Minibinder design against a DUF5615 domain-containing protein from Candidatus Curtissbacteria

Target sequence: MKKIKTYYLDANCSYLSSYLRKQGSRVIETSRSRKFWHRDEREYLSDINKENAIFITQDTEFIQDLVTDRTAHSGVIYVDNKMDLQKRIDYVANAVVLVQAFTENAESNIKNKIIFSDENGIYITDGYTNYIFVSWSKLEE

Starting binder: MISKLNFDDMVLEQIPDDDSPDDYLNWEVVVHFYDGDELRSIRFKNFRAFARFFAAAFAYEEKHGEPPEVDVDTPKLVD

A model of the two together, with the target as the first chain:
């Protein structure tokens, strides 16, 4: 049986909601839920972890704090808001495929892993080791 | 051919399909890595196939403390 991952969207990531829902994911937009209003991400991260859900955020400081403090989490996708909108959507599409693959494998999980990207590609990291590198090799420049 | 996977310098390329320039999740994927001094390449039908392979290889390394051996011609882990 295929397990469906839930994605919690930070307030500034709500633009991803329709794409993720179309791809069959369960989506919770924190900006649209009174449970999360006026709460810091750190306060509701435990709710996300309890559900074994993925948090999608553009908050660089939050990501840096997760790594520095070794805060436990059930997986985070970081989106660089300086990327073009289409590139951000394409990157998230790859990230969701990676999360799904980890979820389908009974001996793997995305816990304490952060998916991020830079000008060279997409990475998974635990804050110490970058595990994959997807090239943005764009023959079209 | 059986090779030992190496995560440290793994490089992944998505091969553009001229007929489907916007559908890059369905583009072929080629992964390059070194087994010792020998460059190896594994070809996957799409990013999903690579992602499944990678998840299995990652789980192996977490369990055993070293990367798995892989069949580069029929991309799968060697049990």
């Amino acid at each position: 049986m295929k397990k469906i991952k839930t994605y919690y969207l930070d307030a500034n990531c709500s633009y991803l909601s329709s794409y993720l829902r179309k791809q069959g994911s369960r989506v919770i937009e924190t900006s649209r839920s009174r449970k999360f209003w006026h709460r810091d991400e750190r306060e509701y991260l435990s709710d996300i972890n309890k559900e074994n859900a993925i948090f999608i955020t553009q908050d660089t400081e939050f990501i840096q704090d997760l790594v520095t403090d070794r805060t436990a989490h059930s997986g985070v996708i970081y989106v660089d808001n300086k990327m073009d909108l289409q590139k951000r959507i394409d990157y998230v599409a790859n990230a969701v495929v990676l999360v799904q693959a980890f979820t389908e494998n009974a001996e793997s999980n995305i816990k304490n892993k952060i998916i991020f990207s830079d000008e060279n590609g997409i990475y998974i990291t635990d804050g110490y080791t970058n595990y994959i590198f997807v090239s943005w090799s764009k023959l079209e420049e | 051919m059986i090779s030992k996977l190496n995560f440290d310098d793994m490089v992944l390329e998505q091969i553009p399909d001229d007929d489907s320039p916007d559908d890059y999740l369905n583009w072929e994927v080629v992964v390059h890595f070194y087994d010792g001094d020998e460059l190896r390449s594994i070809r996957f039908k799409n990013f999903r196939a690579f992602a499944r392979f990678f998840a299995a290889a990652f789980a192996y390394e977490e369990k055993h403390g070293e990367p798995p051996e892989v069949d580069v011609d029929t991309p799968k882990l060697v049990d």

All structures and changes in binding described here are computational predictions, not laboratory measurements.

Step 1. The starting binder is the first template, the best design so far. It receives A51F and K63Y in its first helix, where A51 rests against target V97 and L98, and K63 grazes target E107. Predicted affinity decreases sharply, and no reliable binding mode emerges. A phenyl ring may not fit where alanine's methyl meets the target helix, though K63Y could also contribute.

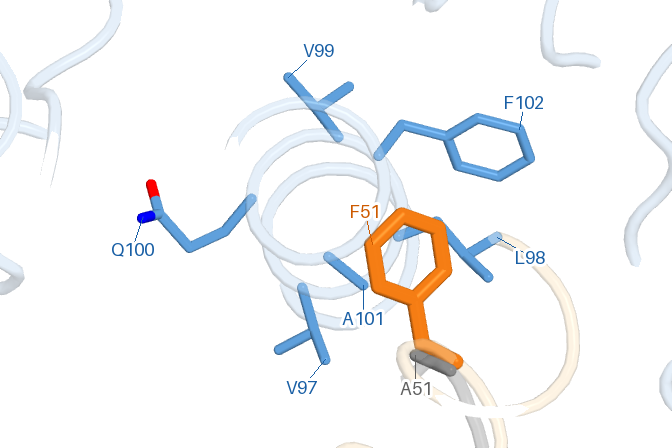
A51F near target V97, L98 and A101, with the old side chain gray, the new one orange and target residues blue. Here and below, any dashes link polar atoms that lie close in one sampled model; the text follows the consensus of the predictions, so the two can differ.

Step 2. L12N replaces a strand leucine lying against target V134, and E62N removes a helix glutamate salt-bridged to target K113. The variant ranks far lower, with no dependable placement on the target. Asparagine supplies neither leucine's nonpolar surface nor glutamate's charge, so either loss could matter.

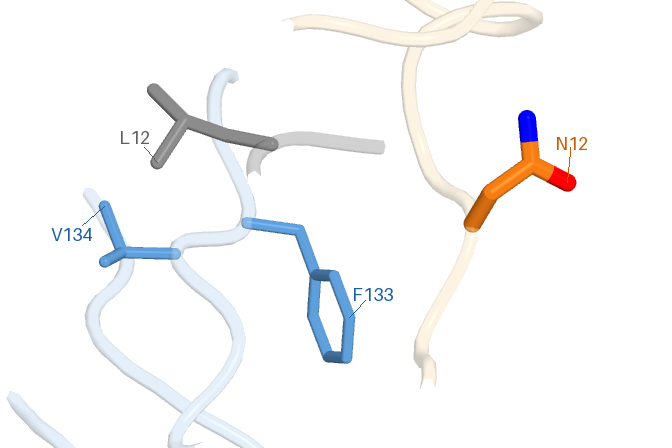
L12N beside target F133 and V134.

Step 3. F58E changes a helix residue whose ring contacts target F102, K113 and Y131. This is predicted to be strongly deleterious, and the model cannot settle on a complex. Despite the nearby lysine, a carboxylate is probably a poor replacement for a ring sheltered by two aromatic neighbors.

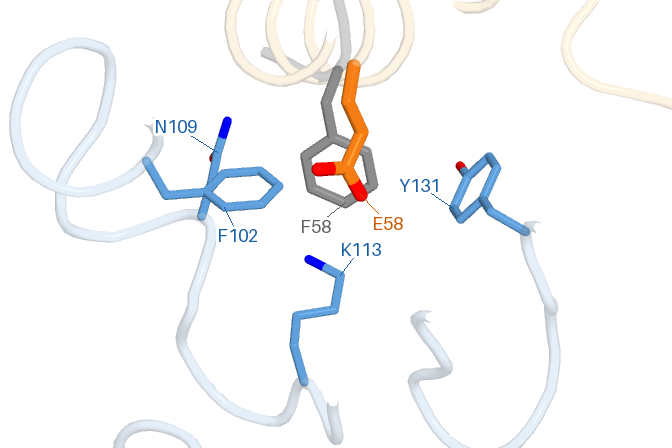
F58E with target F102, K113 and Y131.

Step 4. L12V shortens the strand side chain that touches target V134. The substitution is predicted to be neutral and is not kept. Valine still reaches V134, suggesting that a smaller hydrophobic residue suffices.

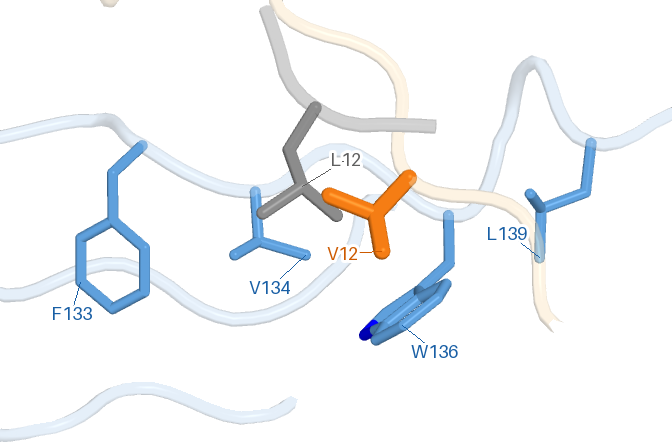
L12V near target F133, V134 and W136.

Step 5. L12K puts a charge at that same contact with target V134. The variant underperforms badly in silico. Lysine only brushes target F133, V134 and S135, and binder A59 loses contact with target E107. Given the tolerance for valine, position 12 appears to need hydrophobic character more than a particular size.

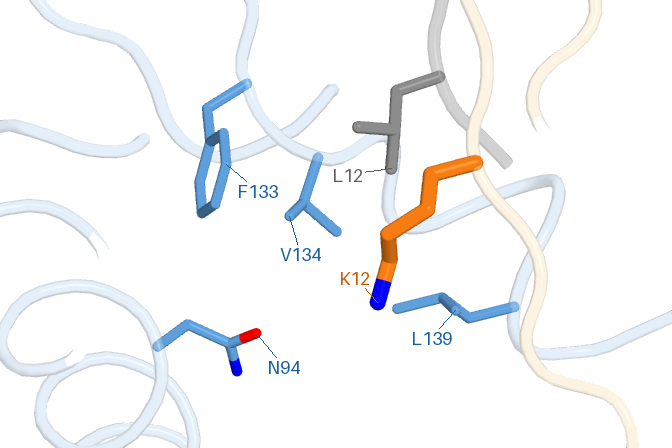
L12K near target F133, V134 and L139.

Step 6. R52Y, F54K and F58A alter the helix together. R52 forms a salt bridge with target E104, F54 contacts target F102, Y131 and I132, and F58 sits against target F102, K113 and Y131. The combination is predicted to destabilize the complex severely, leaving its arrangement uncertain. Stripping both rings from the aromatic patch is a plausible cause, although the three effects cannot be separated.

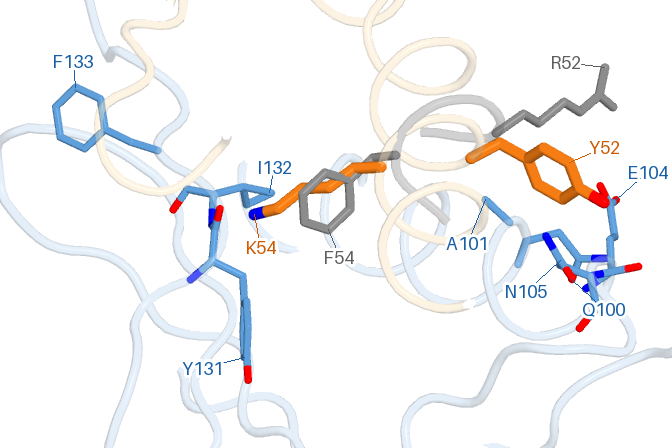
R52Y and F54K with target E104, Y131 and I132.

Step 7. A51P and A56G replace two helix alanines, the first lying on target V97 and L98, the second just reaching target N105. Predicted affinity drops steeply, and no credible complex forms. Proline interrupts helical hydrogen bonding and glycine adds flexibility, so the binding helix itself may be weakened.

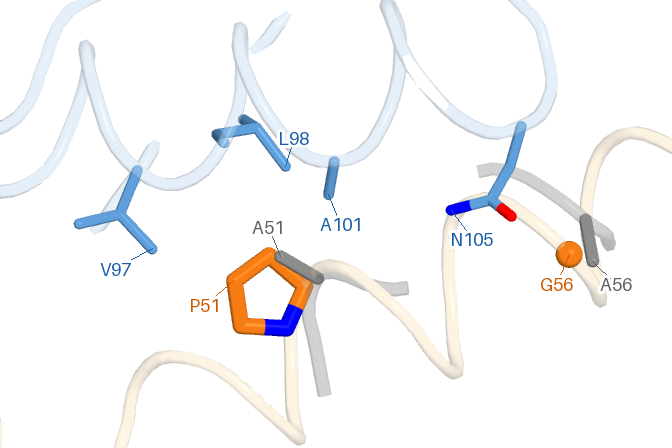
A51P and A56G near target V97, L98 and N105.

Step 8. K45D reverses the charge of a loop residue with no consistent target contact. Predicted affinity increases, and this variant becomes the template. D45 makes no consistent contact either, but binder R48 is no longer close to the like-charged target K2. Reduced repulsion may help, though the contacts offer no direct explanation.

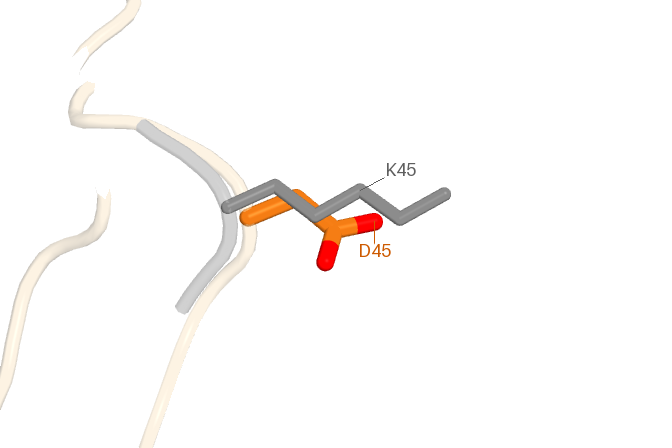
K45D, with no target residue close enough to draw.

Step 9. V11I enlarges a strand residue that has no stable target contact in this template, while E62H replaces the helix's salt-bridge partner for target K113. The pair ranks lower. I11 skims target S135 and S137, and H62 skims target N109. Binder F58 gains N109, while binder A59 loses target S108. These light contacts may not repay the lost ion pair, but neither substitution is tested alone.

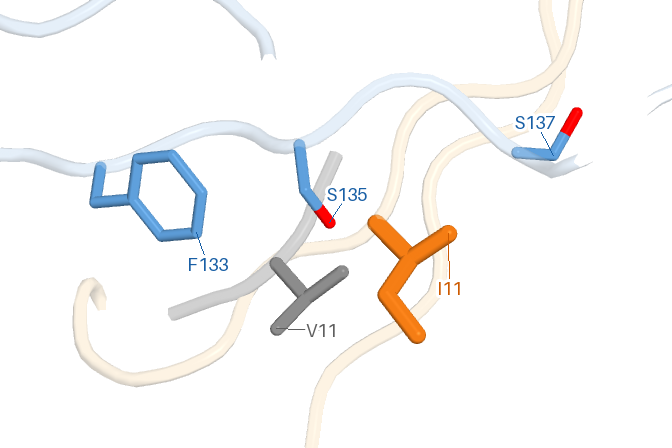
V11I near target F133, S135 and S137.

Step 10. F50M changes a helix residue that touches target I132 in the starting design but has no persistent contact in the template. It is predicted to be highly deleterious, and the binder finds no well-defined position. The template's contacts do not explain this; the ring may support the binder's own fold.

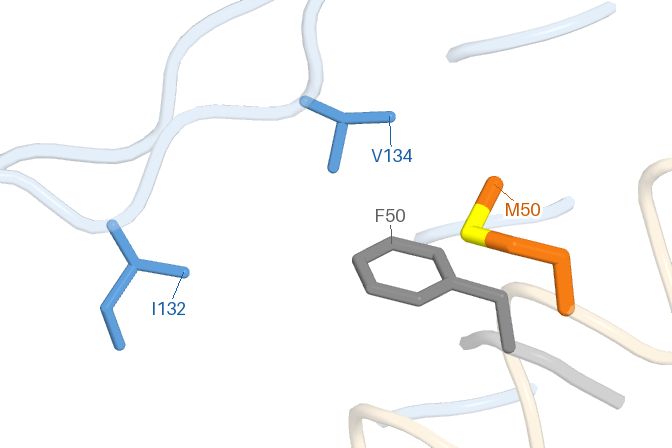
F50M near target I132 and V134.

Step 11. L25W enlarges a loop residue touching target N94, and F47A removes a helix ring lying across target N94, V97 and L98. The variant falls far below the template in silico, without a trustworthy binding mode. Alanine would leave a gap over the target helix, and tryptophan may crowd the same area.

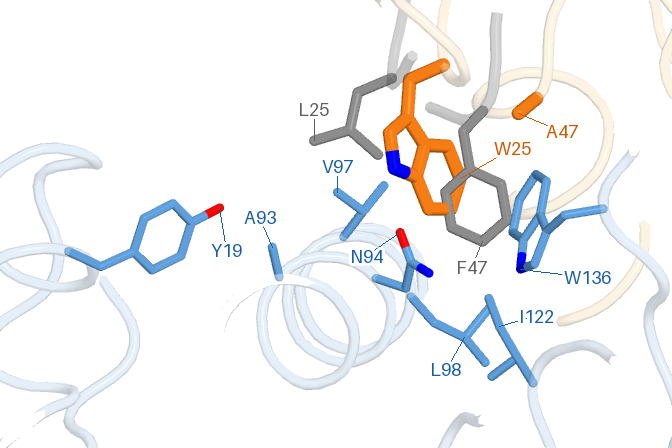
L25W and F47A with target N94, V97 and L98.

Step 12. F7Y, F47L and A56H come together. Loop residue F7 has no regular target contact, F47 covers target N94, V97 and L98, and A56 lightly touches target N105. Predicted affinity decreases. Y7 grazes target F133 and H56 hydrogen-bonds to N105, while L47 keeps N94 and V97 but loses L98. Thinner coverage of the target helix may be responsible, though the other substitutions could share the cost.

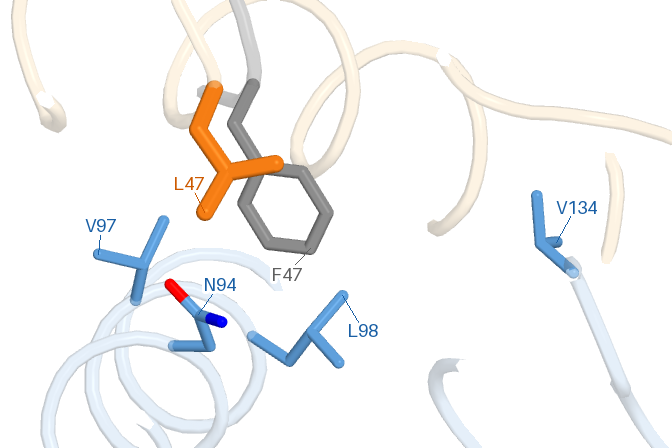
F47L with target N94, V97 and L98.

Step 13. W27F in a loop and F50R in the helix change residues without lasting target contacts, and E62Y replaces the glutamate paired with target K113. The design ranks much lower, and its placement is unresolved. Since methionine alone is poorly tolerated at position 50, arginine there is a reasonable suspect, but it is not isolated.

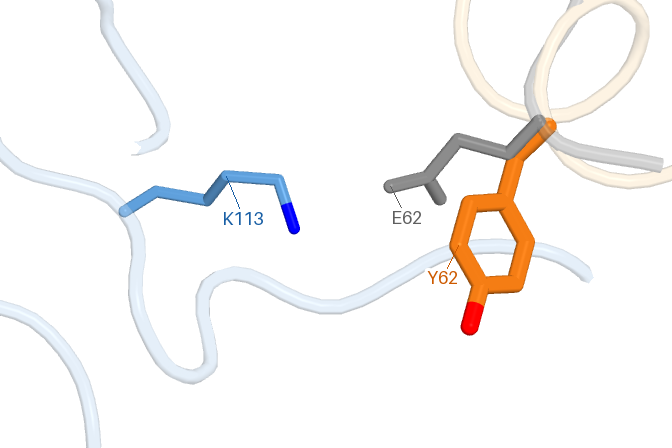
E62Y beside target K113.

Step 14. D18P and Y24K both fall in loops. D18 makes no sustained target contact, whereas Y24 leans on target D90 and hydrogen-bonds to its backbone. The variant outperforms the template in silico and replaces it. K24 stays against D90, exchanging the hydrogen bond for a salt bridge, and P18 remains off the interface. Charge pairing, a stiffer loop or both could account for the gain.

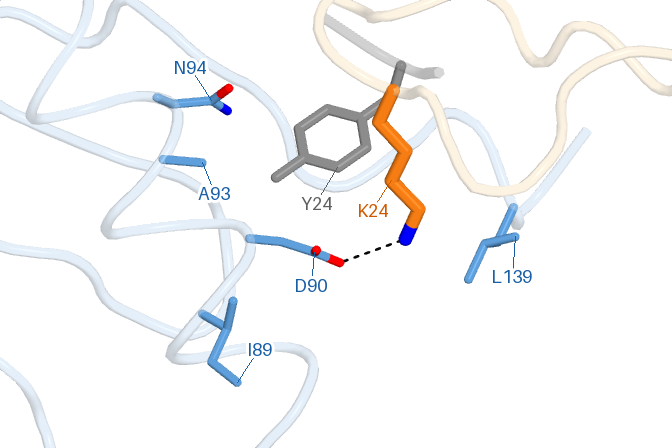
Y24K near target D90, A93 and N94.

Step 15. E13N changes a strand residue salt-bridged to target K138, K24R changes the loop partner of target D90, and A59D changes a helix residue resting on target E107 and S108. Together they are predicted to stabilize the complex, and all three enter the template. N13 lies against target S137, R24 hydrogen-bonds to target N94 and the D90 backbone, and D59 hydrogen-bonds to target N109, which binder F58 now also touches. Salt bridges disappear at binder positions 13, 24, 52 and 62. The new hydrogen bonds seem to outweigh these exposed ion pairs, although no single substitution can be credited.

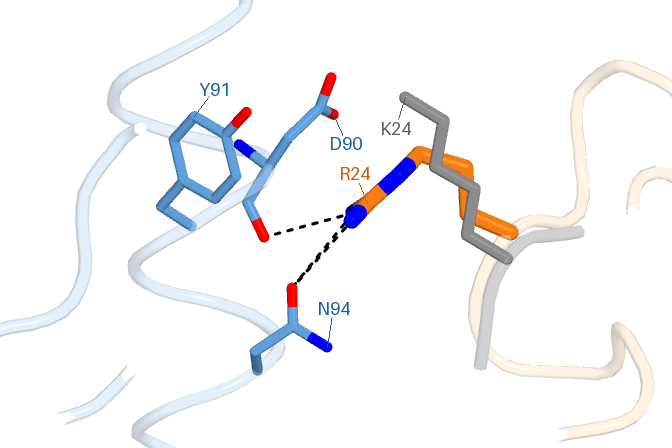
K24R with target D90, Y91 and N94.

Step 16. D19E lengthens a loop residue with no firm target contact, and A56I enlarges the helix residue at the edge of target N105. Predicted affinity is essentially unchanged, so the template stays. I56 now sits against N105, while E19 remains off the interface. Extra nonpolar contact with this polar residue apparently adds little.

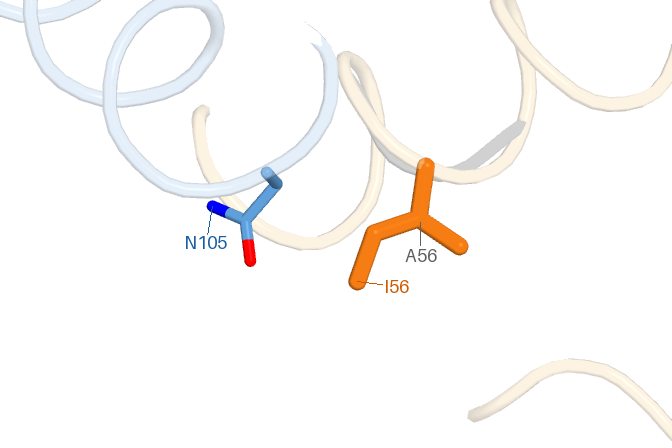
A56I beside target N105.

Step 17. Q14F replaces a strand residue that brushes target N94 and E140, and F47Y adds a hydroxyl to the ring now contacting target N94, V97 and W136. The pair is predicted to destabilize the complex greatly, and no convincing arrangement remains. The hydroxyl may be buried without a partner, or F14 may crowd the interface.

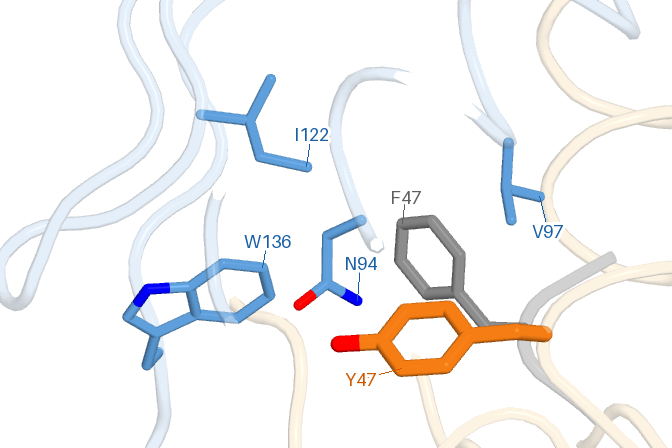
F47Y near target N94, V97 and W136.

Step 18. M10I changes a loop residue that touches target V134 and shares a backbone hydrogen bond with target S135. It ranks level with the template and is not adopted. I10 only grazes target F133 and V134, while binder R52 regains its salt bridge with target E104. These changes may offset each other, or both may be minor.

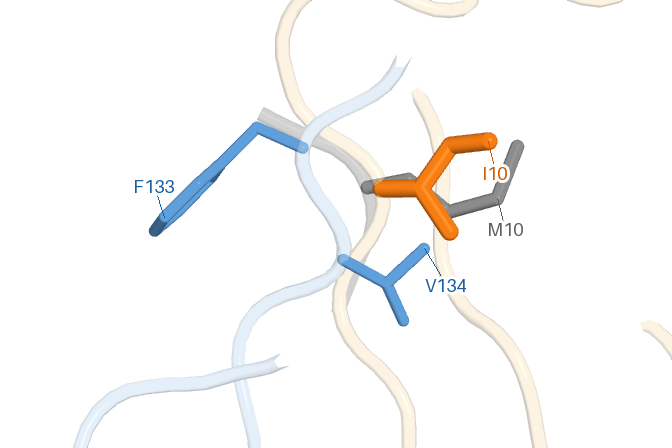
M10I near target F133 and V134.

The best design overall is the template from step 15, which carries E13N, D18P, Y24R, K45D and A59D. It ranks far higher than the starting binder, and its interface is predicted with confidence.

Final binder: MISKLNFDDMVLNQIPDPDSPDDRLNWEVVVHFYDGDELRSIRFDNFRAFARFFAAAFDYEEKHGEPPEVDVDTPKLVD

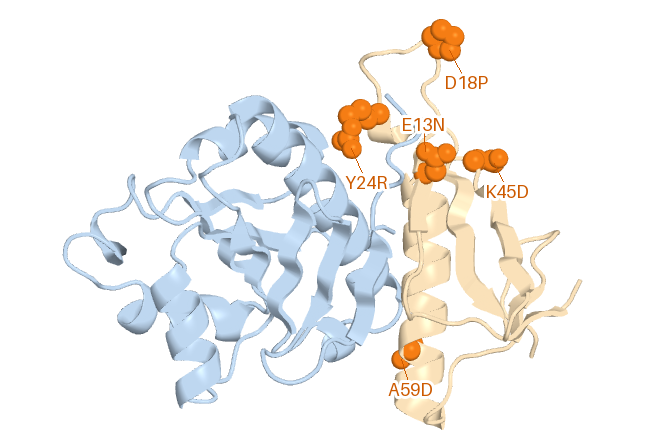
The final complex, with the target pale blue, the binder pale orange and side chains that differ from the start as orange spheres.

The predictions favor a binder helix with a hydrophobic face covering target V97, L98, A101, F102, Y131 and I132. That face keeps phenylalanine at binder positions 47, 54 and 58 and alanine at 51 and 55, with F50 also needed despite little direct contact. Support is clearest for F50 and F58, which are each changed alone. Alongside the helix, binder M10 and L12 form backbone hydrogen bonds with the target's S135 to S137 segment, and position 12 needs a nonpolar side chain, leucine or valine, against target V134.

Around this core, the predictions favor polar partners: binder R24 for target D90 and N94, binder D59 for target N109, and aspartate over lysine at binder position 45. The salt bridges to target E104, K113 and K138 appear dispensable. The changes to avoid are charges at binder positions 12 and 58, replacement of F50 and, on evidence from combined substitutions only, altering F47 or F54 or placing bulk or proline at position 51.